A methionine sits in a loop of bacterial ketosteroid isomerase, flanked by a glycine and a glutamate. Together with a helical stretch and several strands, that loop forms the site approached here by a nanobody.

The target sequence is: MDTKIRLLEALYDRFNARDIDGVLASLTDDVAWANGMEGGHVHGPEAIRAYWTHQWSVIDPRVEPVGFHRRDGETVRVDVRQIVHDLKGTLLADAVVGHVFQFRGGKVARFDIEEA

The starting nanobody is: EVQLLESGGGLVQPGGSLRLSCAASGRSSIFFAWAWFRQAPGKERELVSEIIWFYQRRYADSVKGRFTISRDNSKNTLYLQMNSLKPEDTAVYYCNALYAEGDDTIYYWGQGTLVTVSS

Predicted starting complex, target first:
Amino acid sequence: MDTKIRLLEALYDRFNARDIDGVLASLTDDVAWANGMEGGHVHGPEAIRAYWTHQWSVIDPRVEPVGFHRRDGETVRVDVRQIVHDLKGTLLADAVVGHVFQFRGGKVARFDIEEA
Amino acid sequence: EVQLLESGGGLVQPGGSLRLSCAASGRSSIFFAWAWFRQAPGKERELVSEIIWFYQRRYADSVKGRFTISRDNSKNTLYLQMNSLKPEDTAVYYCNALYAEGDDTIYYWGQGTLVTVSS
């Protein structure tokens, strides 16, 4: 149980550091990752890489986990403070959202977004 | 450059419904925040509802449970479904989009659409 929380803490640190390869290493090959812009999911690590590479060319998000909640043995909900700046450093948003991670074999197999 | 065009305003009886639309045109339009504001005569413009990039939706307390914001990315259109309308909802409603482009933050505003709720 603590192993999943430690993995997610590292995942957020790596995302904030723009360490794409580090985050993708924690995901299954068939991962389904929520598309926060258009809805639905992108599938697989390479689609996620393309999605994040484009996102970071437009905005500068930082994600800070502020609470972890187990839903069952394979699912963790994280309350996340999302702080978003434009590329010049102007604050665009600072809000809490829900991130839901579903694990399989010690890796993230699904990511969903819920409202706070 | 992006242009926002509101439609769907009009005169409606108290308790009625209207659906406002805001069509965006121009460049590929991935908005960070896309919102409805309103301004009643003699009052400050106020936020009615917004969608922020990561599925976060917000509503003014005065409209919660009555209004629903949604977007259709395939039509590049924002909607506001307004139910159980009250005279105090009478205002000009404006579409507003916040777009981050490179180093700049750009706000786009529509020209507004009038909603009148009256017997």
């Amino acid at each position: 149980m603590d192993t999943k929380i430690r993995l997610l803490e590292a995942l957020y640190d790596r995302f904030n550091a723009r360490d794409i390869d580090g985050v993708l290493a924690s995901l299954t090959d068939d991962v389904a990752w929520a598309n926060g812009m258009e809805g639905g999911h992108v599938h697989g690590p390479e689609a996620i890489r393309a999605y994040w590479t484009h996102q970071w060319s437009v905005i500068d998000p930082r994600v800070e986990p502020v609470g972890f909640h187990r839903r069952d043995g394979e699912t963790v909900r994280v309350d996340v403070r999302q702080i978003v700046h434009d590329l010049k450093g102007t604050l665009l948003a600072d809000a809490v959202v829900g991130h839901v991670f579903q694990f399989r074999g010690g890796k993230v197999a699904r990511f969903d977004i819920e409202e706070a | 450059e992006v242009q926002l065009l509101e439609s769907g305003g009009g005169l409606v009886q108290p308790g009625g419904s209207l659906r406002l639309s805001c069509a965006a045109s121009g460049r590929s339009s991935i908005f960070f925040a896309w919102a409805w504001f309103r301004q009643a005569p003699g009052k400050e413009r106020e936020l009615v509802s917004e969608i922020i990039w990561f599925y976060q939706r917000r509503y003014a307390d005065s409209v919660k449970g009555r209004f629903t914001i949604s977007r259709d990315n395939s039509k590049n259109t924002l909607y506001l479904q307004m139910n159980s309308l009250k005279p105090e909802d009478t205002a000009v409603y404006y579409c507003n989009a916040l777009y981050a482009e490179g180093d700049d933050t750009i706000y786009y505003w529509g020209q507004g659409t009038l909603v009148t709720v009256s017997s």

Every structure and binding effect below is computed, and none is measured. Numbering runs sequentially along each chain and follows no antibody scheme.

At the start, the nanobody's Ile30 (CDR1) and Trp53 (CDR2) rest against the target's methionine, Met37, while its Phe32 covers target Val84, Leu92 and Ala93. Salt bridges join binder Arg57 to target Glu115 and binder Asp104 to target Lys88. This design is our first lead.

## W53I

Does predicted binding drop with W53I? No, it holds about steady. The CDR2 tryptophan lies against target Gly36, Met37 and Ile59, and the smaller isoleucine keeps only Met37. Neighboring binder Phe54 picks up target Gly36, Gln55 and Ile59, which may compensate. The starting design remains the current lead.

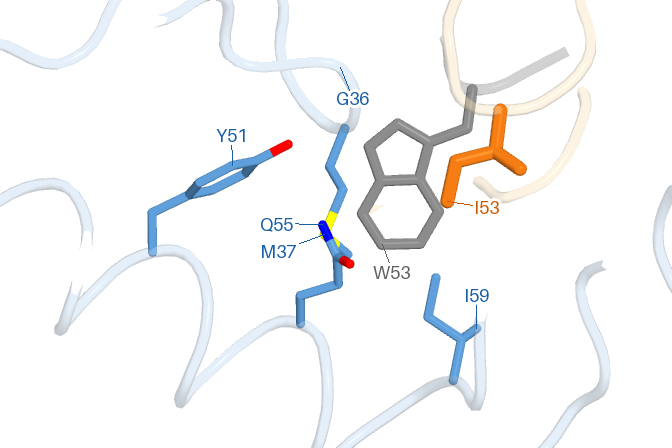
W53I near target Gly36, Met37 and Ile59, with the old side chain in gray, the new one in orange and target residues in blue. Throughout, dashed lines are the polar contacts of just the one model drawn; the text goes by what most predictions agree on, which may be fewer bonds.

## L98Q+A100Y

Would L98Q+A100Y disrupt binding? Yes, the prediction worsens. Both CDR3 residues originally graze target Leu92, and Ala100 also brushes target Val58 and Ile59. A polar glutamine or a bulky tyrosine could suit this greasy patch poorly, but without a reliable model of the complex we can't say which. Neither edit stays.

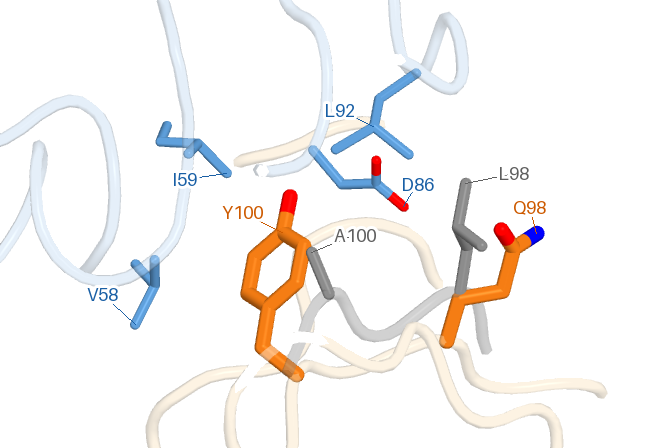
L98Q+A100Y beside target Val58, Ile59, Asp86 and Leu92.

## Y55F+Q56P

Does Y55F+Q56P help, hurt or change nothing? It helps predicted binding greatly. In CDR2, Tyr55 touches target Gly36 and Ile113, whereas Phe55 settles on target Gln82, Ala93, Ala95 and Val97. Position 56 trades target Val97 for Ile113, Glu114 and Glu115. Binder Trp53 gains a hydrogen bond to the target's Met37 backbone, although the Arg57 salt bridge goes.

Phenylalanine plausibly suits the mostly nonpolar strand surface, and proline may stiffen the loop, but their shares can't be separated. This variant becomes the current lead.

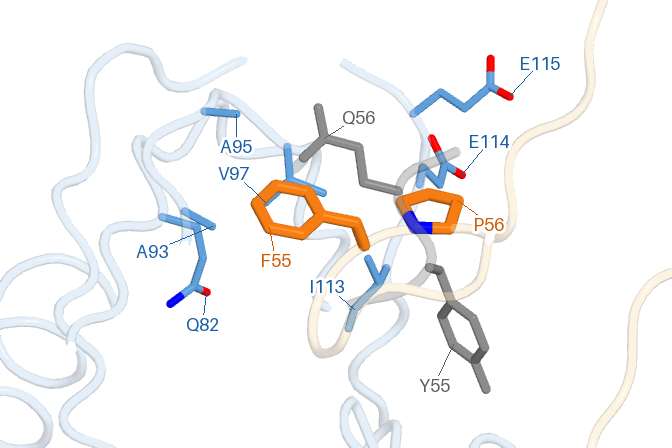
Y55F+Q56P with target Gln82, Ala93, Ala95, Val97 and Ile113 to Glu115.

## A100V

Does A100V strengthen or weaken the modelled complex? It strengthens it. The CDR3 alanine skims target Val58 and Leu92, and valine adds a light touch on target Ile59. Slightly more hydrocarbon may fill the space better, though such faint contacts are only a partial explanation. Val100 joins the current lead.

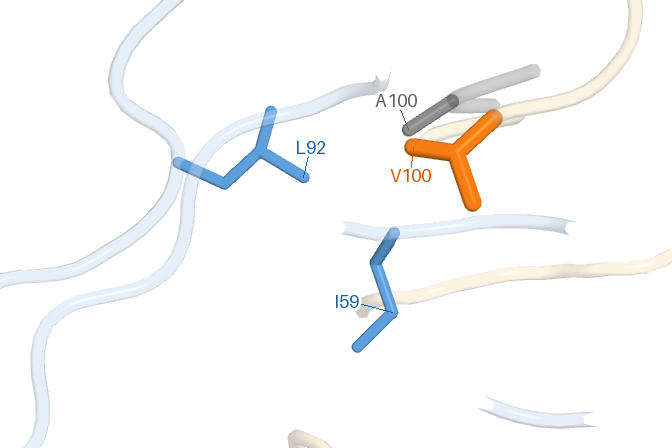
A100V next to target Ile59 and Leu92.

## F54Y+F55N

With F54Y+F55N, does binding drop? Yes, it is predicted to fall sharply. In the current lead, CDR2's Phe54 nestles among target Gly36, Met37, Gln55, Ile59, Gln82 and Val84, and forms a backbone hydrogen bond with Gly36. Phe55 covers the adjacent strands. Making both more polar probably undermines that packing, but the variant has no dependable placement to inspect. It is set aside.

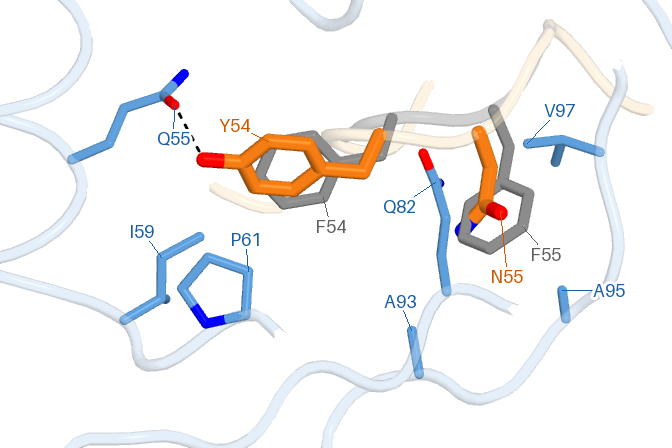
F54Y+F55N with target Gln55, Ile59, Gln82, Ala95 and Val97.

## F32W+F54W

Would F32W+F54W disturb the interaction? Yes, severely, in the prediction. Binder Phe32 and Phe54 already share target Val84, so larger rings may crowd the site. That remains a guess, because the model can't place this variant with confidence. Both phenylalanines stay.

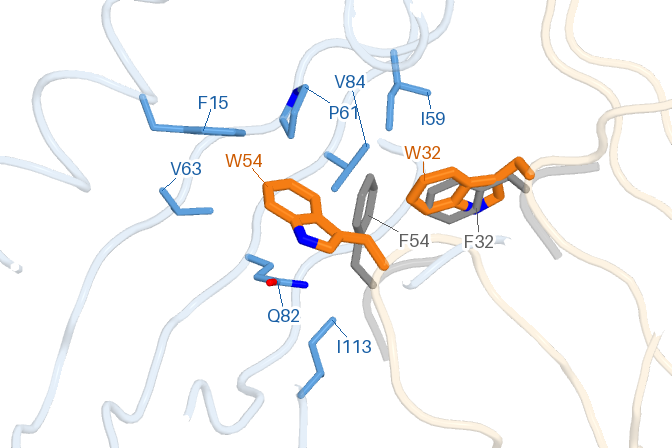
F32W+F54W among target Phe15, Ile59, Gln82, Val84 and Ile113.

## R57P+G102R

Is R57P+G102R helpful, harmful or neutral? It is predicted to help. CDR2's Arg57 now only grazes target Glu115, so a proline without steady contacts gives up little. In CDR3, Gly102 has no lasting partner, while arginine lays its long side chain against target Leu87.

Framework Arg71 and Asn73 also gain hydrogen bonds to the target backbone at Met37 and Glu38, respectively. Either edit could be responsible for the improvement, and both enter the current lead.

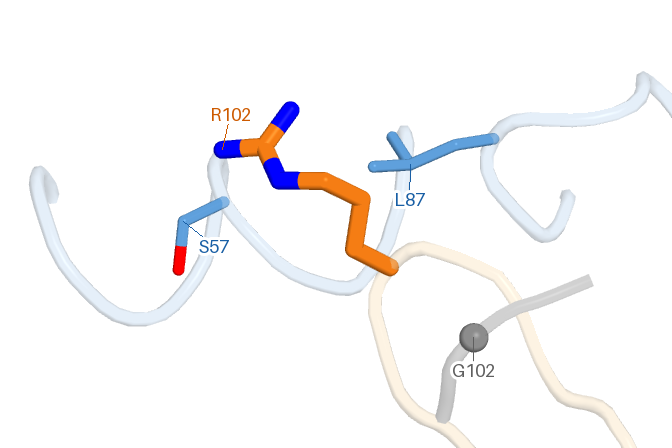
G102R near target Ser57 and Leu87.

## F54D

Does F54D tighten or loosen the complex? It loosens it greatly, by prediction. Aspartate touches target Gly36 and Ile113 and hydrogen-bonds to Gln82, but gives up the ring's packing on Met37, Gln55, Ile59 and Val84. Binder Trp53 also loses its bond to target Met37. A small, charged group seems a poor substitute in this partly greasy pocket, and Phe54 stays.

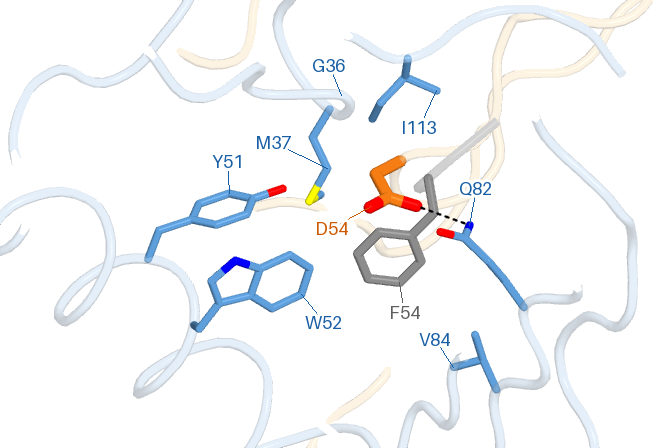
F54D with target Gly36, Met37, Gln82, Val84 and Ile113.

## F54Y

Does predicted binding fall with F54Y alone? Yes, it drops. Tyrosine keeps the backbone bond to target Gly36, adds a hydrogen bond to Gln55 and reaches Pro61, but no longer packs against Gly36 or Met37. The hydroxyl may shift the ring or be costly to bury. The current lead is unchanged.

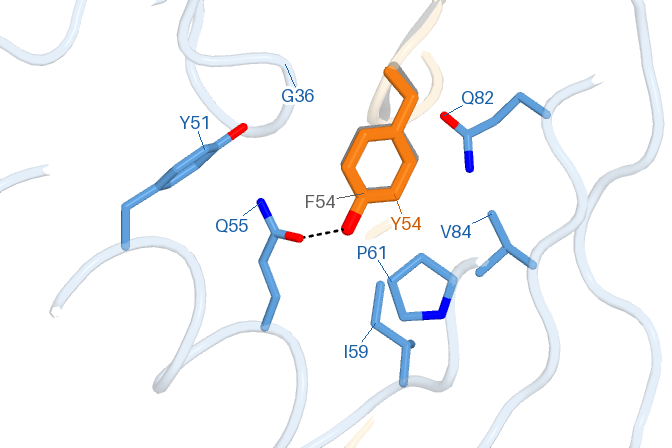
F54Y among target Gly36, Gln55, Ile59, Pro61, Gln82 and Val84.

## F31L+F54D

Would F31L+F54D disrupt binding? Yes, the computed loss is large. CDR1's Phe31 has no steady contact, and leucine just brushes target Met37. Asp54 forms hydrogen bonds with target Gly36, Met37, Tyr51 and Gln82, yet again abandons Ile59 and Val84. Polar contacts apparently don't repay the lost ring, and the pair is dropped.

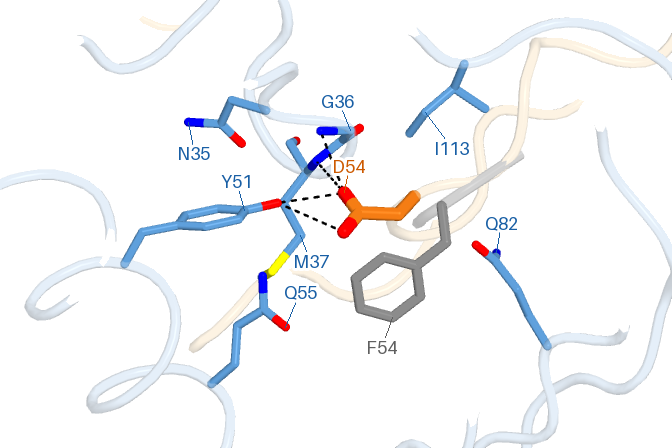
F54D beside target Gly36, Met37, Tyr51 and Gln82.

## F31L+R58K

How does F31L+R58K rate? It hurts predicted binding badly. Position 31 has no steady contact before or after, and lysine loses the slight touch that CDR2's Arg58 makes on target Ala95. Elsewhere, binder Phe54, Asn73 and Val100 let go of target Met37, Glu38 and Leu92, respectively. The edited residues' own contacts don't explain so large an effect. Neither edit is kept.

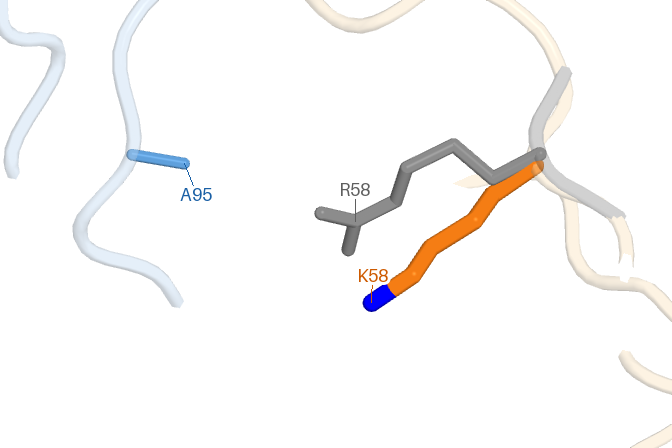
R58K near target Ala95.

## F55Y+R58N

Does F55Y+R58N strengthen or weaken the complex? The prediction is that it weakens it. Tyr55 keeps the phenylalanine's packing partners and adds a hydrogen bond to the target's Gln82 backbone, while Asn58 loses touch with target Ala95. The contacts offer no clear cause, though this is another setback involving binder Arg58. The current lead stands.

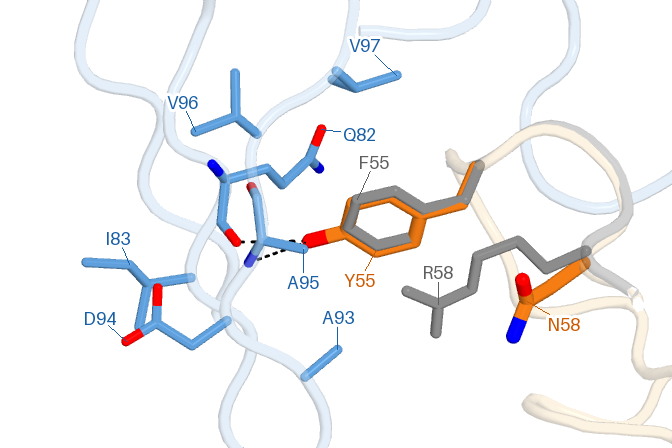
F55Y+R58N along target Gln82, Ala93, Ala95 and Val97.

## I30L

Does I30L lower binding? No, the prediction hardly moves. CDR1's isoleucine grazes target His54, whereas leucine rests on target Val58. This edge of the interface seems to accept either shape, and Ile30 stays.

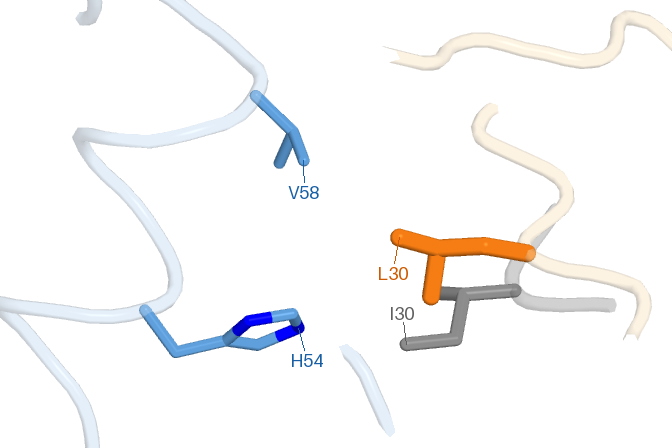
I30L by target His54 and Val58.

## F55L+L98W

Would F55L+L98W upset binding? Yes, it is expected to suffer greatly. Leucine removes the flat ring from target Ala93, Ala95 and Val97, while tryptophan adds bulk where binder Leu98 only skims target Leu92. No trustworthy arrangement emerges, so either could be at fault. Both are discarded.

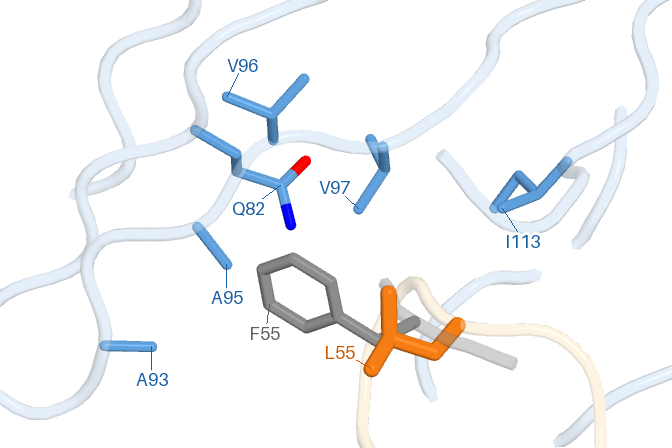
F55L with target Gln82, Ala93, Ala95 and Val97.

## F54V+E101M

Does F54V+E101M help or hurt? It hurts the predicted binding considerably. Of Phe54's partners, valine retains only target Gly36. CDR3's position 101 brushes target Val58 as either glutamate or methionine. The underfilled pocket is the likelier cause, suggesting that a nonpolar side chain also needs reach here. The current lead carries on.

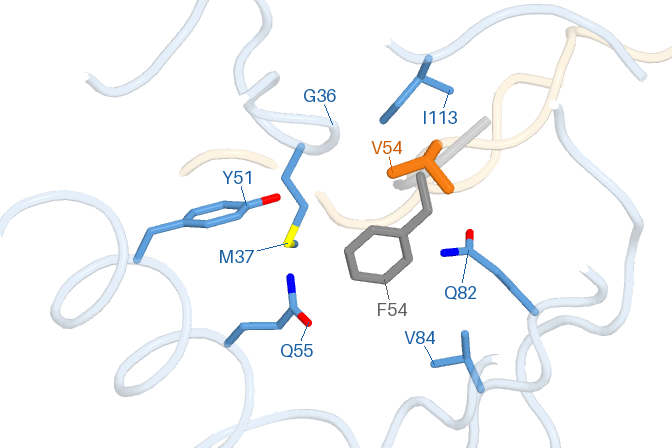
F54V amid target Gly36, Met37, Gln55, Gln82 and Val84.

## F55R+D103E

Does F55R+D103E firm up or weaken the modelled complex? It weakens it substantially. Arginine keeps target Val97 but loses Gln82, Ala93 and Ala95. In CDR3, Glu103 preserves aspartate's backbone hydrogen bond to target Lys88, although binder Arg102 slips off target Leu87. A flexible, charged chain in place of the ring is the more obvious suspect. Neither edit is adopted.

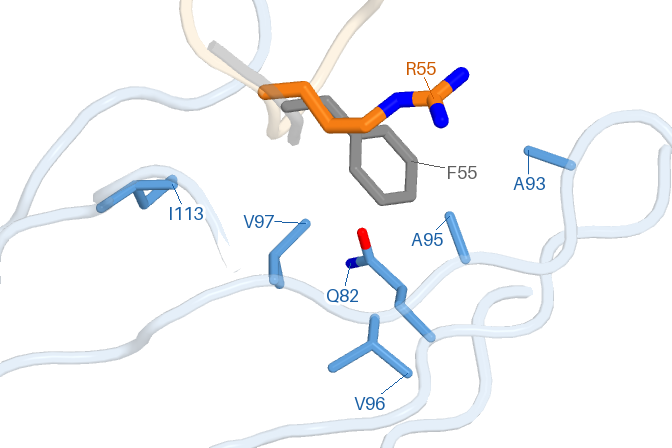
F55R with target Gln82, Ala93, Ala95 and Val97.

## W53I in a new setting

Made in the current lead, does W53I reduce binding? Yes, the predicted drop is steep. Trp53 now hydrogen-bonds to the target's Met37 backbone and packs against Met37, Val58 and Ile59. Isoleucine keeps only the Met37 packing. The same edit was neutral at the start, probably because tryptophan had less to lose before CDR2 rearranged. Trp53 stays.

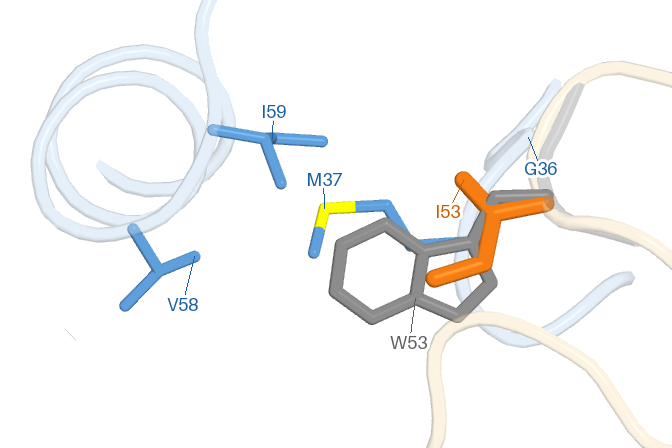
W53I near target Gly36, Met37, Val58 and Ile59.

## W53I+F54D

Would W53I+F54D disrupt binding? Yes, and heavily, according to the prediction. Ile53 again touches only target Met37, while Asp54 exchanges the ring's packing for hydrogen bonds to target Tyr51 and Gln55. Each edit is damaging alone in this background, and combining them brings no rescue. The variant is set aside.

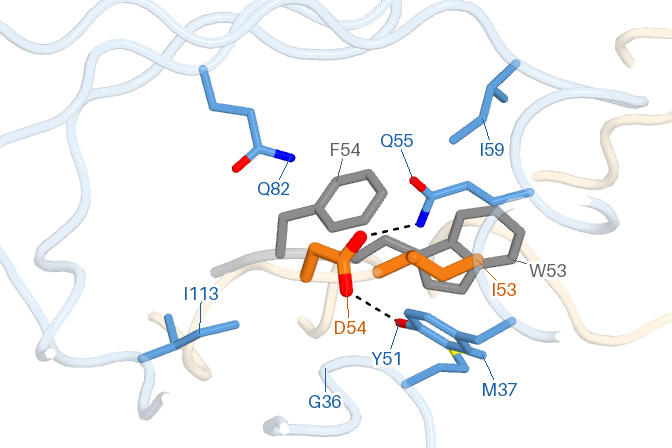
W53I+F54D with target Gly36, Met37, Tyr51, Gln55 and Ile59.

## What the predictions favor

The best design carries Y55F+Q56P+R57P+A100V+G102R. Its predicted binding is far better than the starting design's, and its interface is modelled with confidence.

Its sequence is: EVQLLESGGGLVQPGGSLRLSCAASGRSSIFFAWAWFRQAPGKERELVSEIIWFFPPRYADSVKGRFTISRDNSKNTLYLQMNSLKPEDTAVYYCNALYVERDDTIYYWGQGTLVTVSS

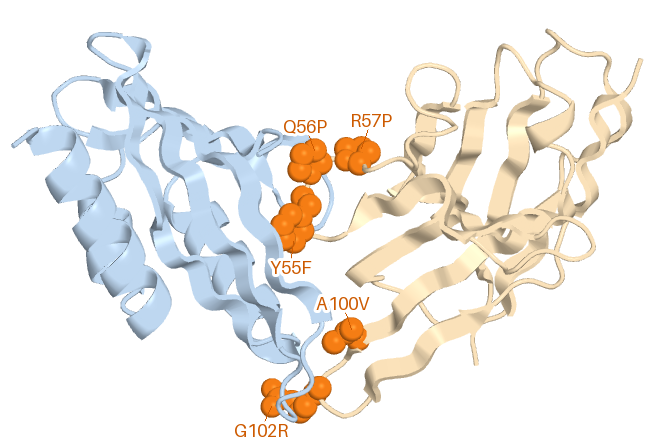
The whole final complex, with the target in pale blue, the binder in pale orange and the changed side chains as orange spheres.

The predictions favor an aromatic core in CDR2. Binder position 53 wants tryptophan, to bond with the target's Met37 backbone and reach Val58 and Ile59. Position 54 wants phenylalanine, filling the space between target Met37, Ile59 and Val84. Phenylalanine also looks best at position 55, over target Ala93, Ala95 and Val97, though it was only ever changed alongside other edits.

Around that core, binder Phe32 and a modest nonpolar Val100 cover target Leu92, Pro56 meets target Glu114 and Glu115, and Arg102 lies against target Leu87. Hydrogen bonds from binder Arg71, Asn73, Asp103 and Thr105 secure the target's loops.

The modelled results argue against shrinking the core rings or trading them for polar or charged groups, even when new hydrogen bonds appear. They also suggest caution with larger rings at binder positions 32, 54, 98 and 100, and with replacing Arg58, although that evidence comes from paired edits.